Mutations in a nanobody against Hydra TRAF6-A-like

The nanobody covers a surface of TNF receptor-associated factor 6-A-like from Hydra vulgaris that is formed mainly by loops and one helix, with nonpolar side chains lying among charged ones. Structures and outcomes here are computed, so every effect on binding is a prediction rather than a measurement.

Target sequence: MESLDAEKFGGFDVHFLQELSDDHECPICKLALRKPILTKCGHRLCLSCSEEMRKRKNGVLVCPLDNTNLKPEQTFRDKAIERAVLQLKVKCNNFLKSCQWTGELKRIDV

Starting nanobody: DVQLQESGGGLVQAGGSLRLSCAASGSISSALSPGWWRQAPGKEREFVARIFVGRSTKLADSVKGRFTISIDSAENTLALQMNRLKPEDTAVYYCFAIYDRLYWGQGTQVTVSS

Predicted structure:
């Protein structure tokens, strides 16, 4: 079973075994960060959420947490947080498969 | 730029229902993430529900199964249907919506008596 979507919009909507820390949650979609970016003001968003906000403000991202205007060069892909989120433990969707599997997030999104 | 106005709050007995509405000066169906937060007296603001990109809903665990969030495109409103209300749901409920940035409403009081 694999994902049919080539590009997912927003974060990961999965069941984590532990409570998701604020550092790993996107404030726009309220889901686990997918392809996180780090802003110069120190906040993180999913890449796709940030791109959608930029489209609505002529290429300018406004940080949803502190209203800082962010140019593209003031945001950076955060590969360290991306790896941390992908290593978080999740469980399979019990409604869809009635399974007891648990494992790292990266194994589900393959 | 966008103004949000809540309505539908009030006093209700435990077990009852209320429906909150949030009217927007812009198109609510085009919002990236409209939703609701609440704040009880002396407590921090708490997430309640949101609709992401008009189709993906999320509700706080404390309200799952009791609350439903929806958009009425014809009325240009965001709605929160609150069923089986508990005294713990007593709070000021704030509409929010993310378009190009985050916008907040002024809030509407919900009081649930036991």
């Amino acid at each position: 079973m694999e994902s049919l979507d080539a590009e997912k919009f927003g974060g990961f909507d999965v069941h984590f075994l532990q409570e998701l820390s604020d550092d790993h949650e996107c404030p726009i979609c309220k889901l686990a960060l997918r392809k996180p970016i780090l802003t110069k003001c120190g906040h993180r968003l999913c890449l796709s959420c940030s791109e959608e906000m930029r489209k609505r403000k002529n290429g300018v991202l406004v940080c949803p947490l502190d209203n800082t205007n962010l140019k593209p060069e003031q945001t950076f892909r955060d590969k360290a947080i991306e790896r941390a989120v992908l290593q978080l433990k999740v469980k399979c969707n019990n409604f869809l498969k009635s399974c007891q599997w648990t494992g790292e997030l990266k194994r589900i999104d393959v | 730029d966008v103004q949000l106005q809540e309505s539908g709050g009030g006093l209700v007995q435990a077990g009852g229902s209320l429906r909150l509405s949030c009217a927007a000066s812009g198109s609510i169906s085009s919002a990236l993430s409209p939703g609701w937060w609440r704040q009880a007296p002396g407590k921090e603001r708490e997430f309640v529900a949101r609709i992401f990109v008009g189709r993906s809903t999320k509700l706080a665990d404390s309200v799952k199964g009791r609350f439903t969030i929806s958009i009425d495109s014809a009325e240009n409103t965001l709605a929160l249907q609150m069923n089986r209300l508990k005294p713990e749901d007593t709070a000021v409920y704030y509409c929010f919506a993310i378009y190009d940035r985050l916008y907040w409403g002024q809030g509407t009081q919900v009081t649930v008596s036991s």

Numbering is sequential along each chain, with no antibody scheme applied. Initially, the nanobody's CDR1 meets target Phe9, Ile28, Glu52 and Arg56. CDR2 spans target Phe9, Glu25, Cys29 and Lys30, while CDR3 reaches Ile28, Met53, Arg56, Lys57 and Val62. Each round is compared with the working design, the best so far.

Round 1 makes R50F in CDR2, and predicted affinity is higher. Arg50 formed a hydrogen bond to the backbone of target Cys29, whereas phenylalanine rests against Cys29 and Lys30. Covering the nonpolar part of that lysine plausibly repays the lost bond in this setting. The variant becomes the working design.

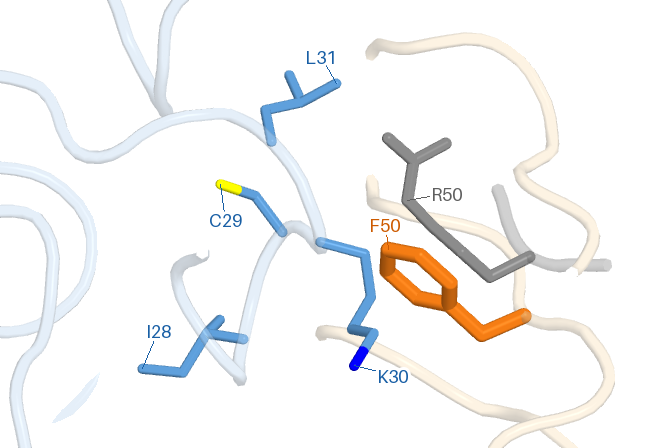
R50F near target Cys29 and Lys30, with the old side chain in gray, the new one in orange and target residues in blue. These views use one predicted model apiece and draw its polar contacts as dashes; some don't hold up in repeat predictions, and the text doesn't count them.

Round 2 combines L32H+F50Y+F52Y and is strongly disfavored by the calculation. In CDR1, Leu32 touched target Phe9, Ile28 and Glu52, while the two CDR2 phenylalanines flanked target Cys29. Each replacement adds polar atoms to a largely nonpolar contact, which may be costly, but the variant cannot be placed reliably enough to tell.

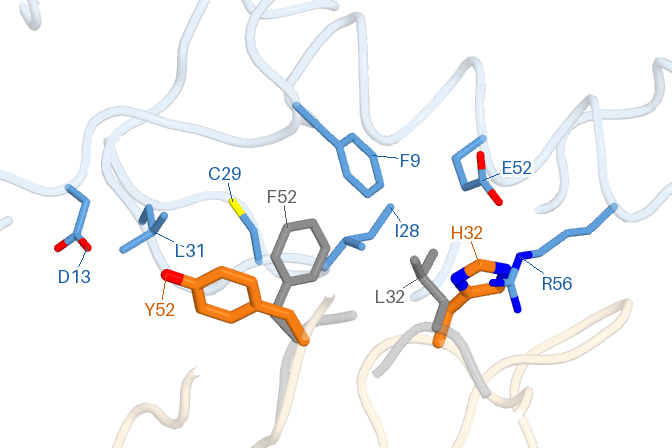
F52Y and L32H near target Phe9, Ile28 and Cys29, with the variant overlaid on the earlier pose.

With V53L in round 3, the modelled interaction gets stronger. This CDR2 position contacts target Phe9 before and after, and the longer leucine may fit the ring better. Elsewhere, the nanobody's Ile98 gains target Pro64 and its Phe52 leaves target Cys49. The mutation is carried forward.

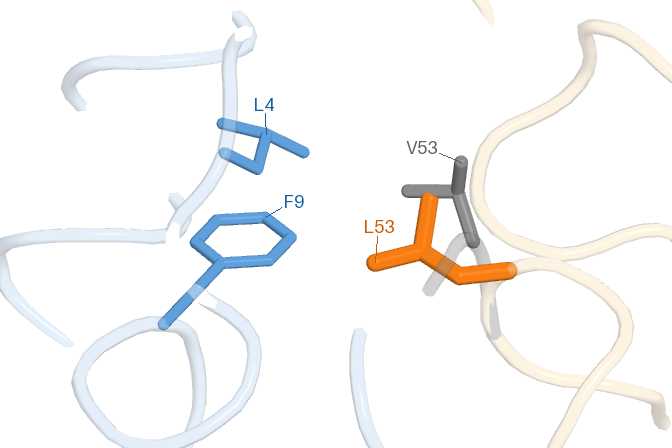
V53L beside target Leu4 and Phe9.

Round 4, S33D+F52W+R55K, ranks far lower. Ser33 hydrogen-bonded to the backbone of target Ile28, Phe52 lay against Phe9, Ile28 and Cys29, and Arg55 only grazed the target. No dependable pose emerges. A carboxylate beside the backbone or an oversized tryptophan could each be responsible.

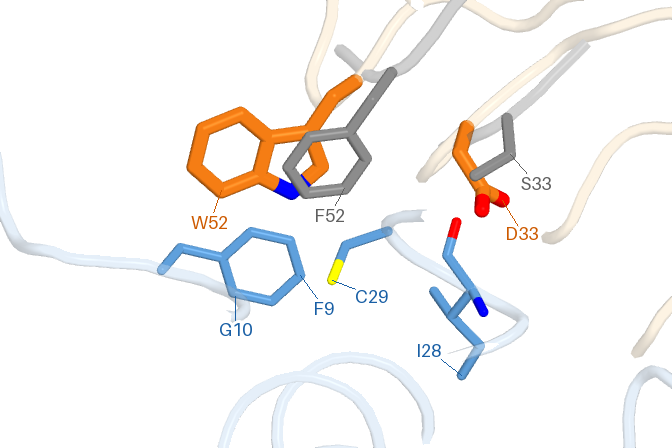
F52W and S33D near target Phe9, Ile28 and Cys29.

The A31E+L32Y+I98L variant of round 5 is expected to be a much weaker binder. Ala31 was peripheral, but Leu32 and CDR3's Ile98 both contacted target Ile28. Reshaping them together may spoil the fit around it, although the new arrangement is too uncertain to interpret.

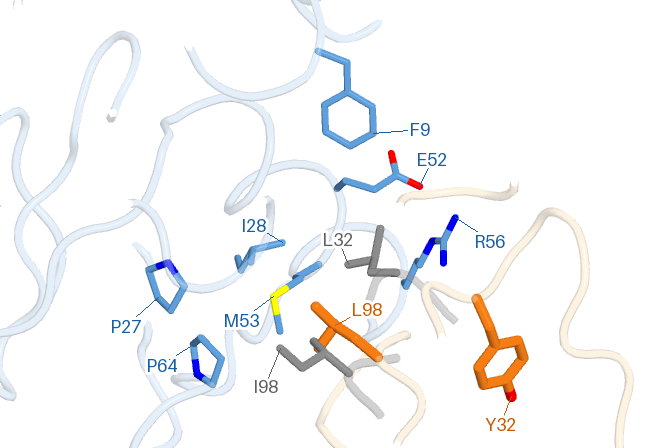
I98L and L32Y near target Ile28, Met53 and Arg56.

Round 6 introduces S30D+L32F+F50R, and predicted affinity is much lower. These changes affect CDR1's backbone hydrogen bond with target Arg56, the leucine beside target Phe9 and Ile28, and the ring against target Lys30. Without a trustworthy model of the complex, the loss cannot be assigned to any one of them.

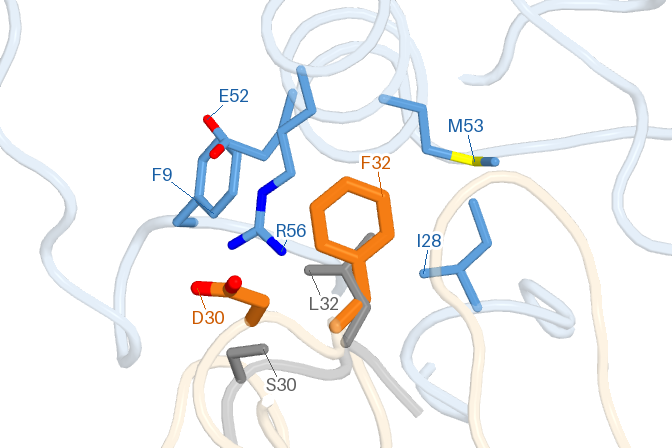
L32F and S30D near target Phe9, Glu52 and Arg56.

In round 7, I98V+D100Y+L102Q alters CDR3, and the modelled interaction gets far weaker. Ile98 contacted target Ile28, Met53 and Pro64, Asp100 formed a salt bridge with Lys57, and Leu102 lay against Pro64 and Leu65. The pose is unresolved, but giving up both a charge pair and nonpolar surface is a plausible cause.

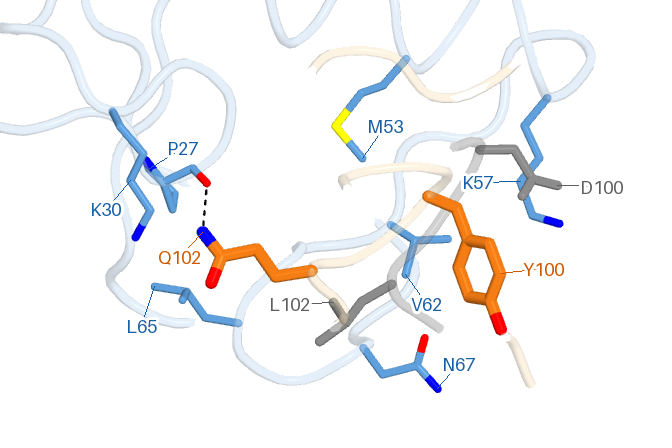
D100Y and L102Q near target Lys57, Leu65 and Asn67.

Round 8 tests S30N+F50Y+L53N, which ranks lower. Asn30 keeps the backbone bond with target Arg56, and Tyr50 adds hydrogen bonds to the backbone of Cys29 and Lys30. Asn53 still meets target Phe9, while Ile98 loses target Pro64. The added bonds may not offset a polar amide against an aromatic ring, though the mutations are not separated.

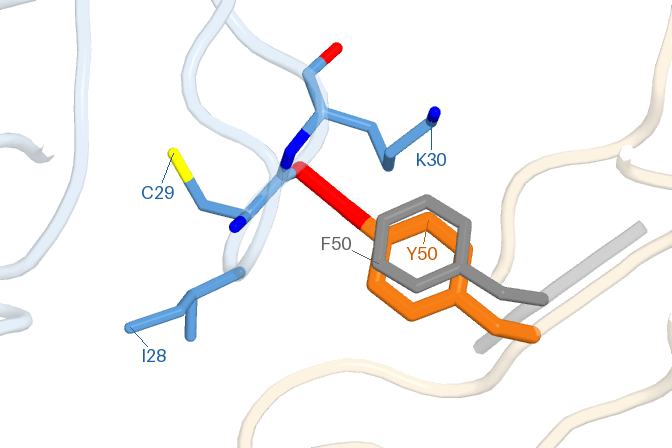
F50Y beside target Ile28, Cys29 and Lys30.

For L53M+I98G+L102K in round 9, predicted affinity is far lower. Glycine removes the side chain that touched target Ile28 and Met53, lysine puts a charge where leucine met Pro64 and Leu65, and methionine replaces a partner of Phe9. Lost nonpolar contact is a reasonable guess, as the variant finds no settled position.

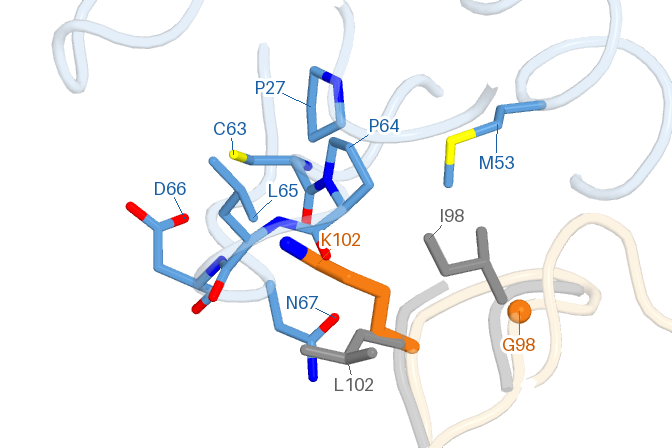
L102K and I98G near target Met53, Pro64 and Leu65, with the variant overlaid on the earlier pose.

Round 10 makes L32I alone and is disfavored by the calculation. Leucine reached target Phe9, Ile28, Glu52 and Arg56, whereas isoleucine touches only helix residues Glu52, Met53 and Arg56. CDR3 also loses contacts with target Pro64 and Leu65. In this background, the different branching appears to cost useful nonpolar contact. The working design still carries only R50F+V53L.

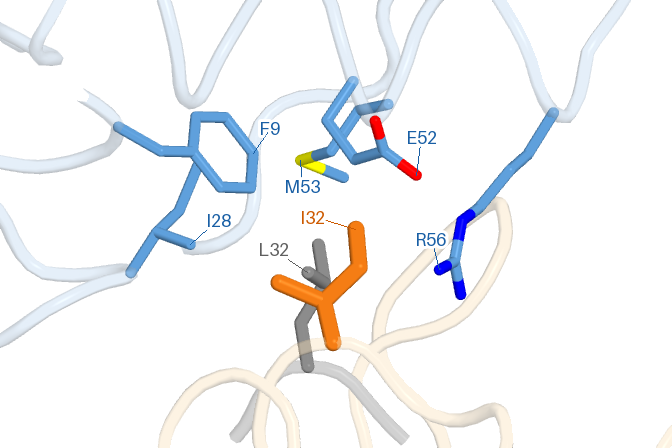
L32I among target Phe9, Ile28, Glu52, Met53 and Arg56.

Round 11 brings S33T+F50R+F52L, and the variant is expected to be a stronger binder. Thr33 keeps the bond to the backbone of target Ile28, Arg50 restores the one to Cys29, and Leu52 retains Phe9 and Cys29 while releasing Ile28. The nanobody's Asp61 is also no longer close to target Glu19, possibly easing repulsion. Since phenylalanine outranked arginine in round 1, either the other mutations outweigh the reversal or they change what suits position 50. All three enter the working design.

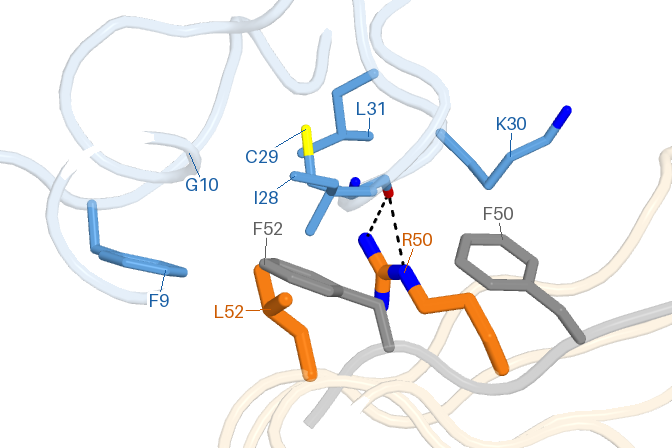
F52L and F50R near target Phe9, Cys29 and Lys30.

Round 12 applies S30D+L32I+P34T to CDR1 and is favored by the calculation. Asp30 keeps the backbone bond with target Arg56, and its negative charge may complement that arginine. Ile32 trades target Ile28 for Arg56 but, unlike in round 10, holds on to Phe9. Position 34 has no persistent target contact as either residue, so any effect is probably indirect. The set is carried forward, with credit unassigned.

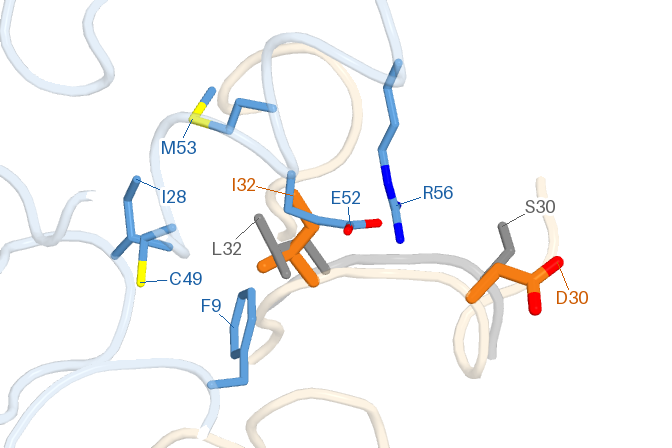
L32I and S30D near target Phe9, Glu52, Met53 and Arg56.

In round 13, L52G+L53F+Y99A ranks much lower. Gly52 gives up target Phe9 and Cys29, Phe53 touches Phe9 and Cys49, and position 99 stays marginal. The nanobody shifts, separating its Ile32 from target Phe9 and its Asp100 side chain from close packing with Lys57. Its Lys58 also loses a bond to the backbone of target Lys30. Emptying position 52 may remove a support for the whole interface.

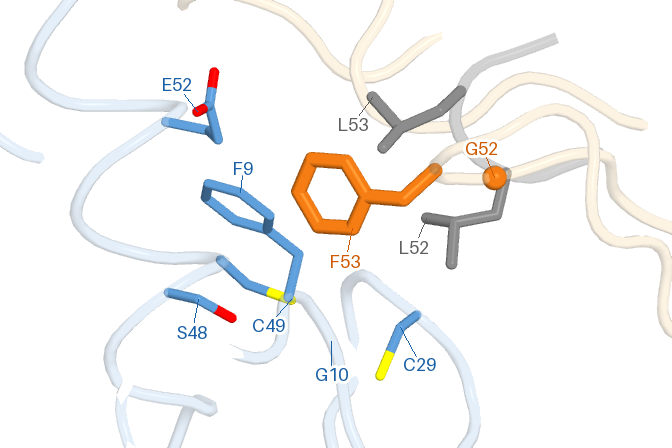
L53F and L52G near target Phe9, Cys29 and Cys49.

With I32R+I98L+R101H in round 14, the modelled interaction gets much weaker. Ile32 and Ile98 shared target Met53, and Arg101 lay against target Val62. Arginine at position 32 would bring positive charge near target Arg56, a possible penalty that the uncertain pose cannot confirm.

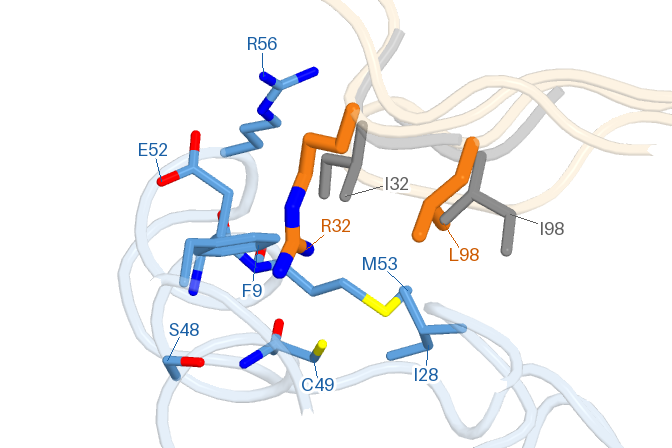
I32R and I98L near target Ile28, Met53 and Arg56, with the variant overlaid on the earlier pose.

Round 15 makes I32F alone, and predicted affinity is lower. The ring keeps the isoleucine's partners and adds target Ile28 and Cys49. However, Thr33 loses its bond to target Ile28, and Lys58 loses both its salt bridge with target Glu25 and its bond to Lys30. The extra bulk seems to displace polar contacts worth more than it adds.

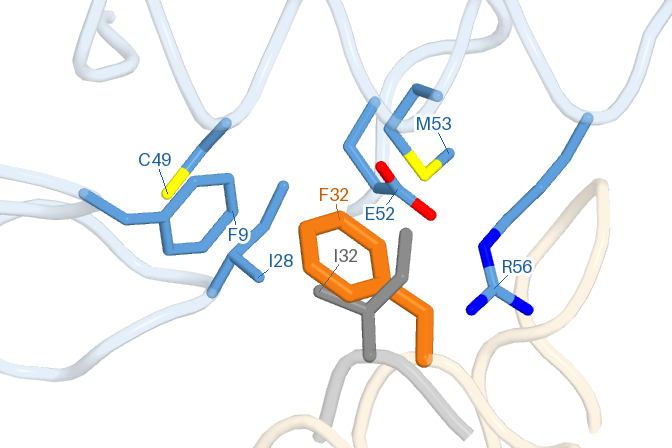
I32F among target Phe9, Ile28, Cys49 and Met53.

Round 16, D30N+I98P+Y99G, is expected to be a far weaker binder. It removes a negative charge near target Arg56, replaces the isoleucine against target Ile28 and Met53, and strips a side chain that only brushed the helix. Adjacent proline and glycine could distort CDR3, but no reliable pose is available to check this.

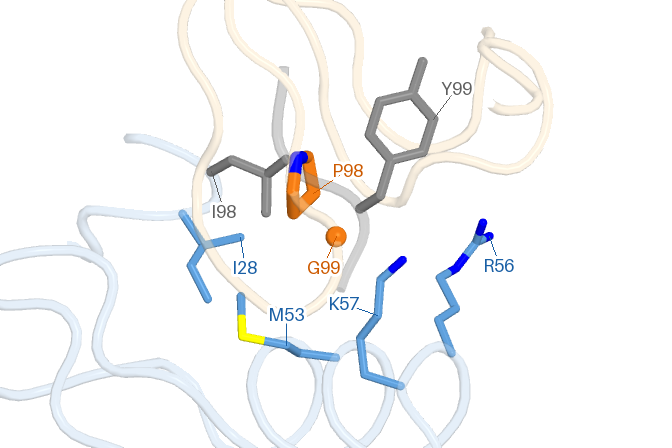
I98P and Y99G near target Ile28, Met53 and Arg56.

The best design overall is that of round 12, which ranks far above the start and has a confidently modelled interface. It carries S30D+L32I+S33T+P34T+F52L+V53L, with position 50 back at arginine.

Final nanobody: DVQLQESGGGLVQAGGSLRLSCAASGSISDAITTGWWRQAPGKEREFVARILLGRSTKLADSVKGRFTISIDSAENTLALQMNRLKPEDTAVYYCFAIYDRLYWGQGTQVTVSS

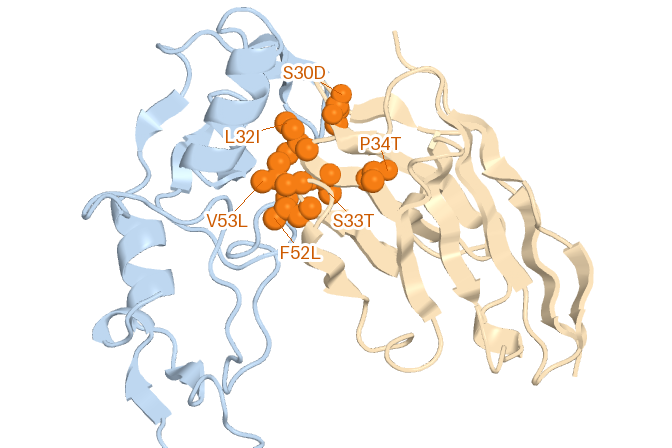
The final complex, with the target in pale blue, the nanobody in pale orange and side chains that differ from the start as orange spheres.

For this target, the predictions favor medium-sized aliphatic side chains around Phe9, Ile28, Cys29 and Met53, supplied by the nanobody's Ile32, Leu52, Leu53 and Ile98. Whether leucine or isoleucine suits position 32 appears to depend on its neighbors. Every variant replacing Ile98 ranks far lower, although each carries other mutations too.

Around this core, the favored design bonds to the target backbone at Ile28, Cys29 and Lys30 through Thr33, Arg50 and Lys58, and phenylalanine is also workable at position 50. It pairs Lys58 with target Glu25 and Asp100 with target Lys57, and sets Asp30 beside target Arg56. Framework Phe47 against target Lys30 and Arg101 against target Val62 complete the interface.

The calculation disfavors phenylalanine at position 32, along with combinations that put other rings or arginine there, enlarge or empty position 52, make position 53 polar, or remove the charge of Asp100. It does not reward added contacts that come at the expense of the surrounding hydrogen bonds and salt bridges.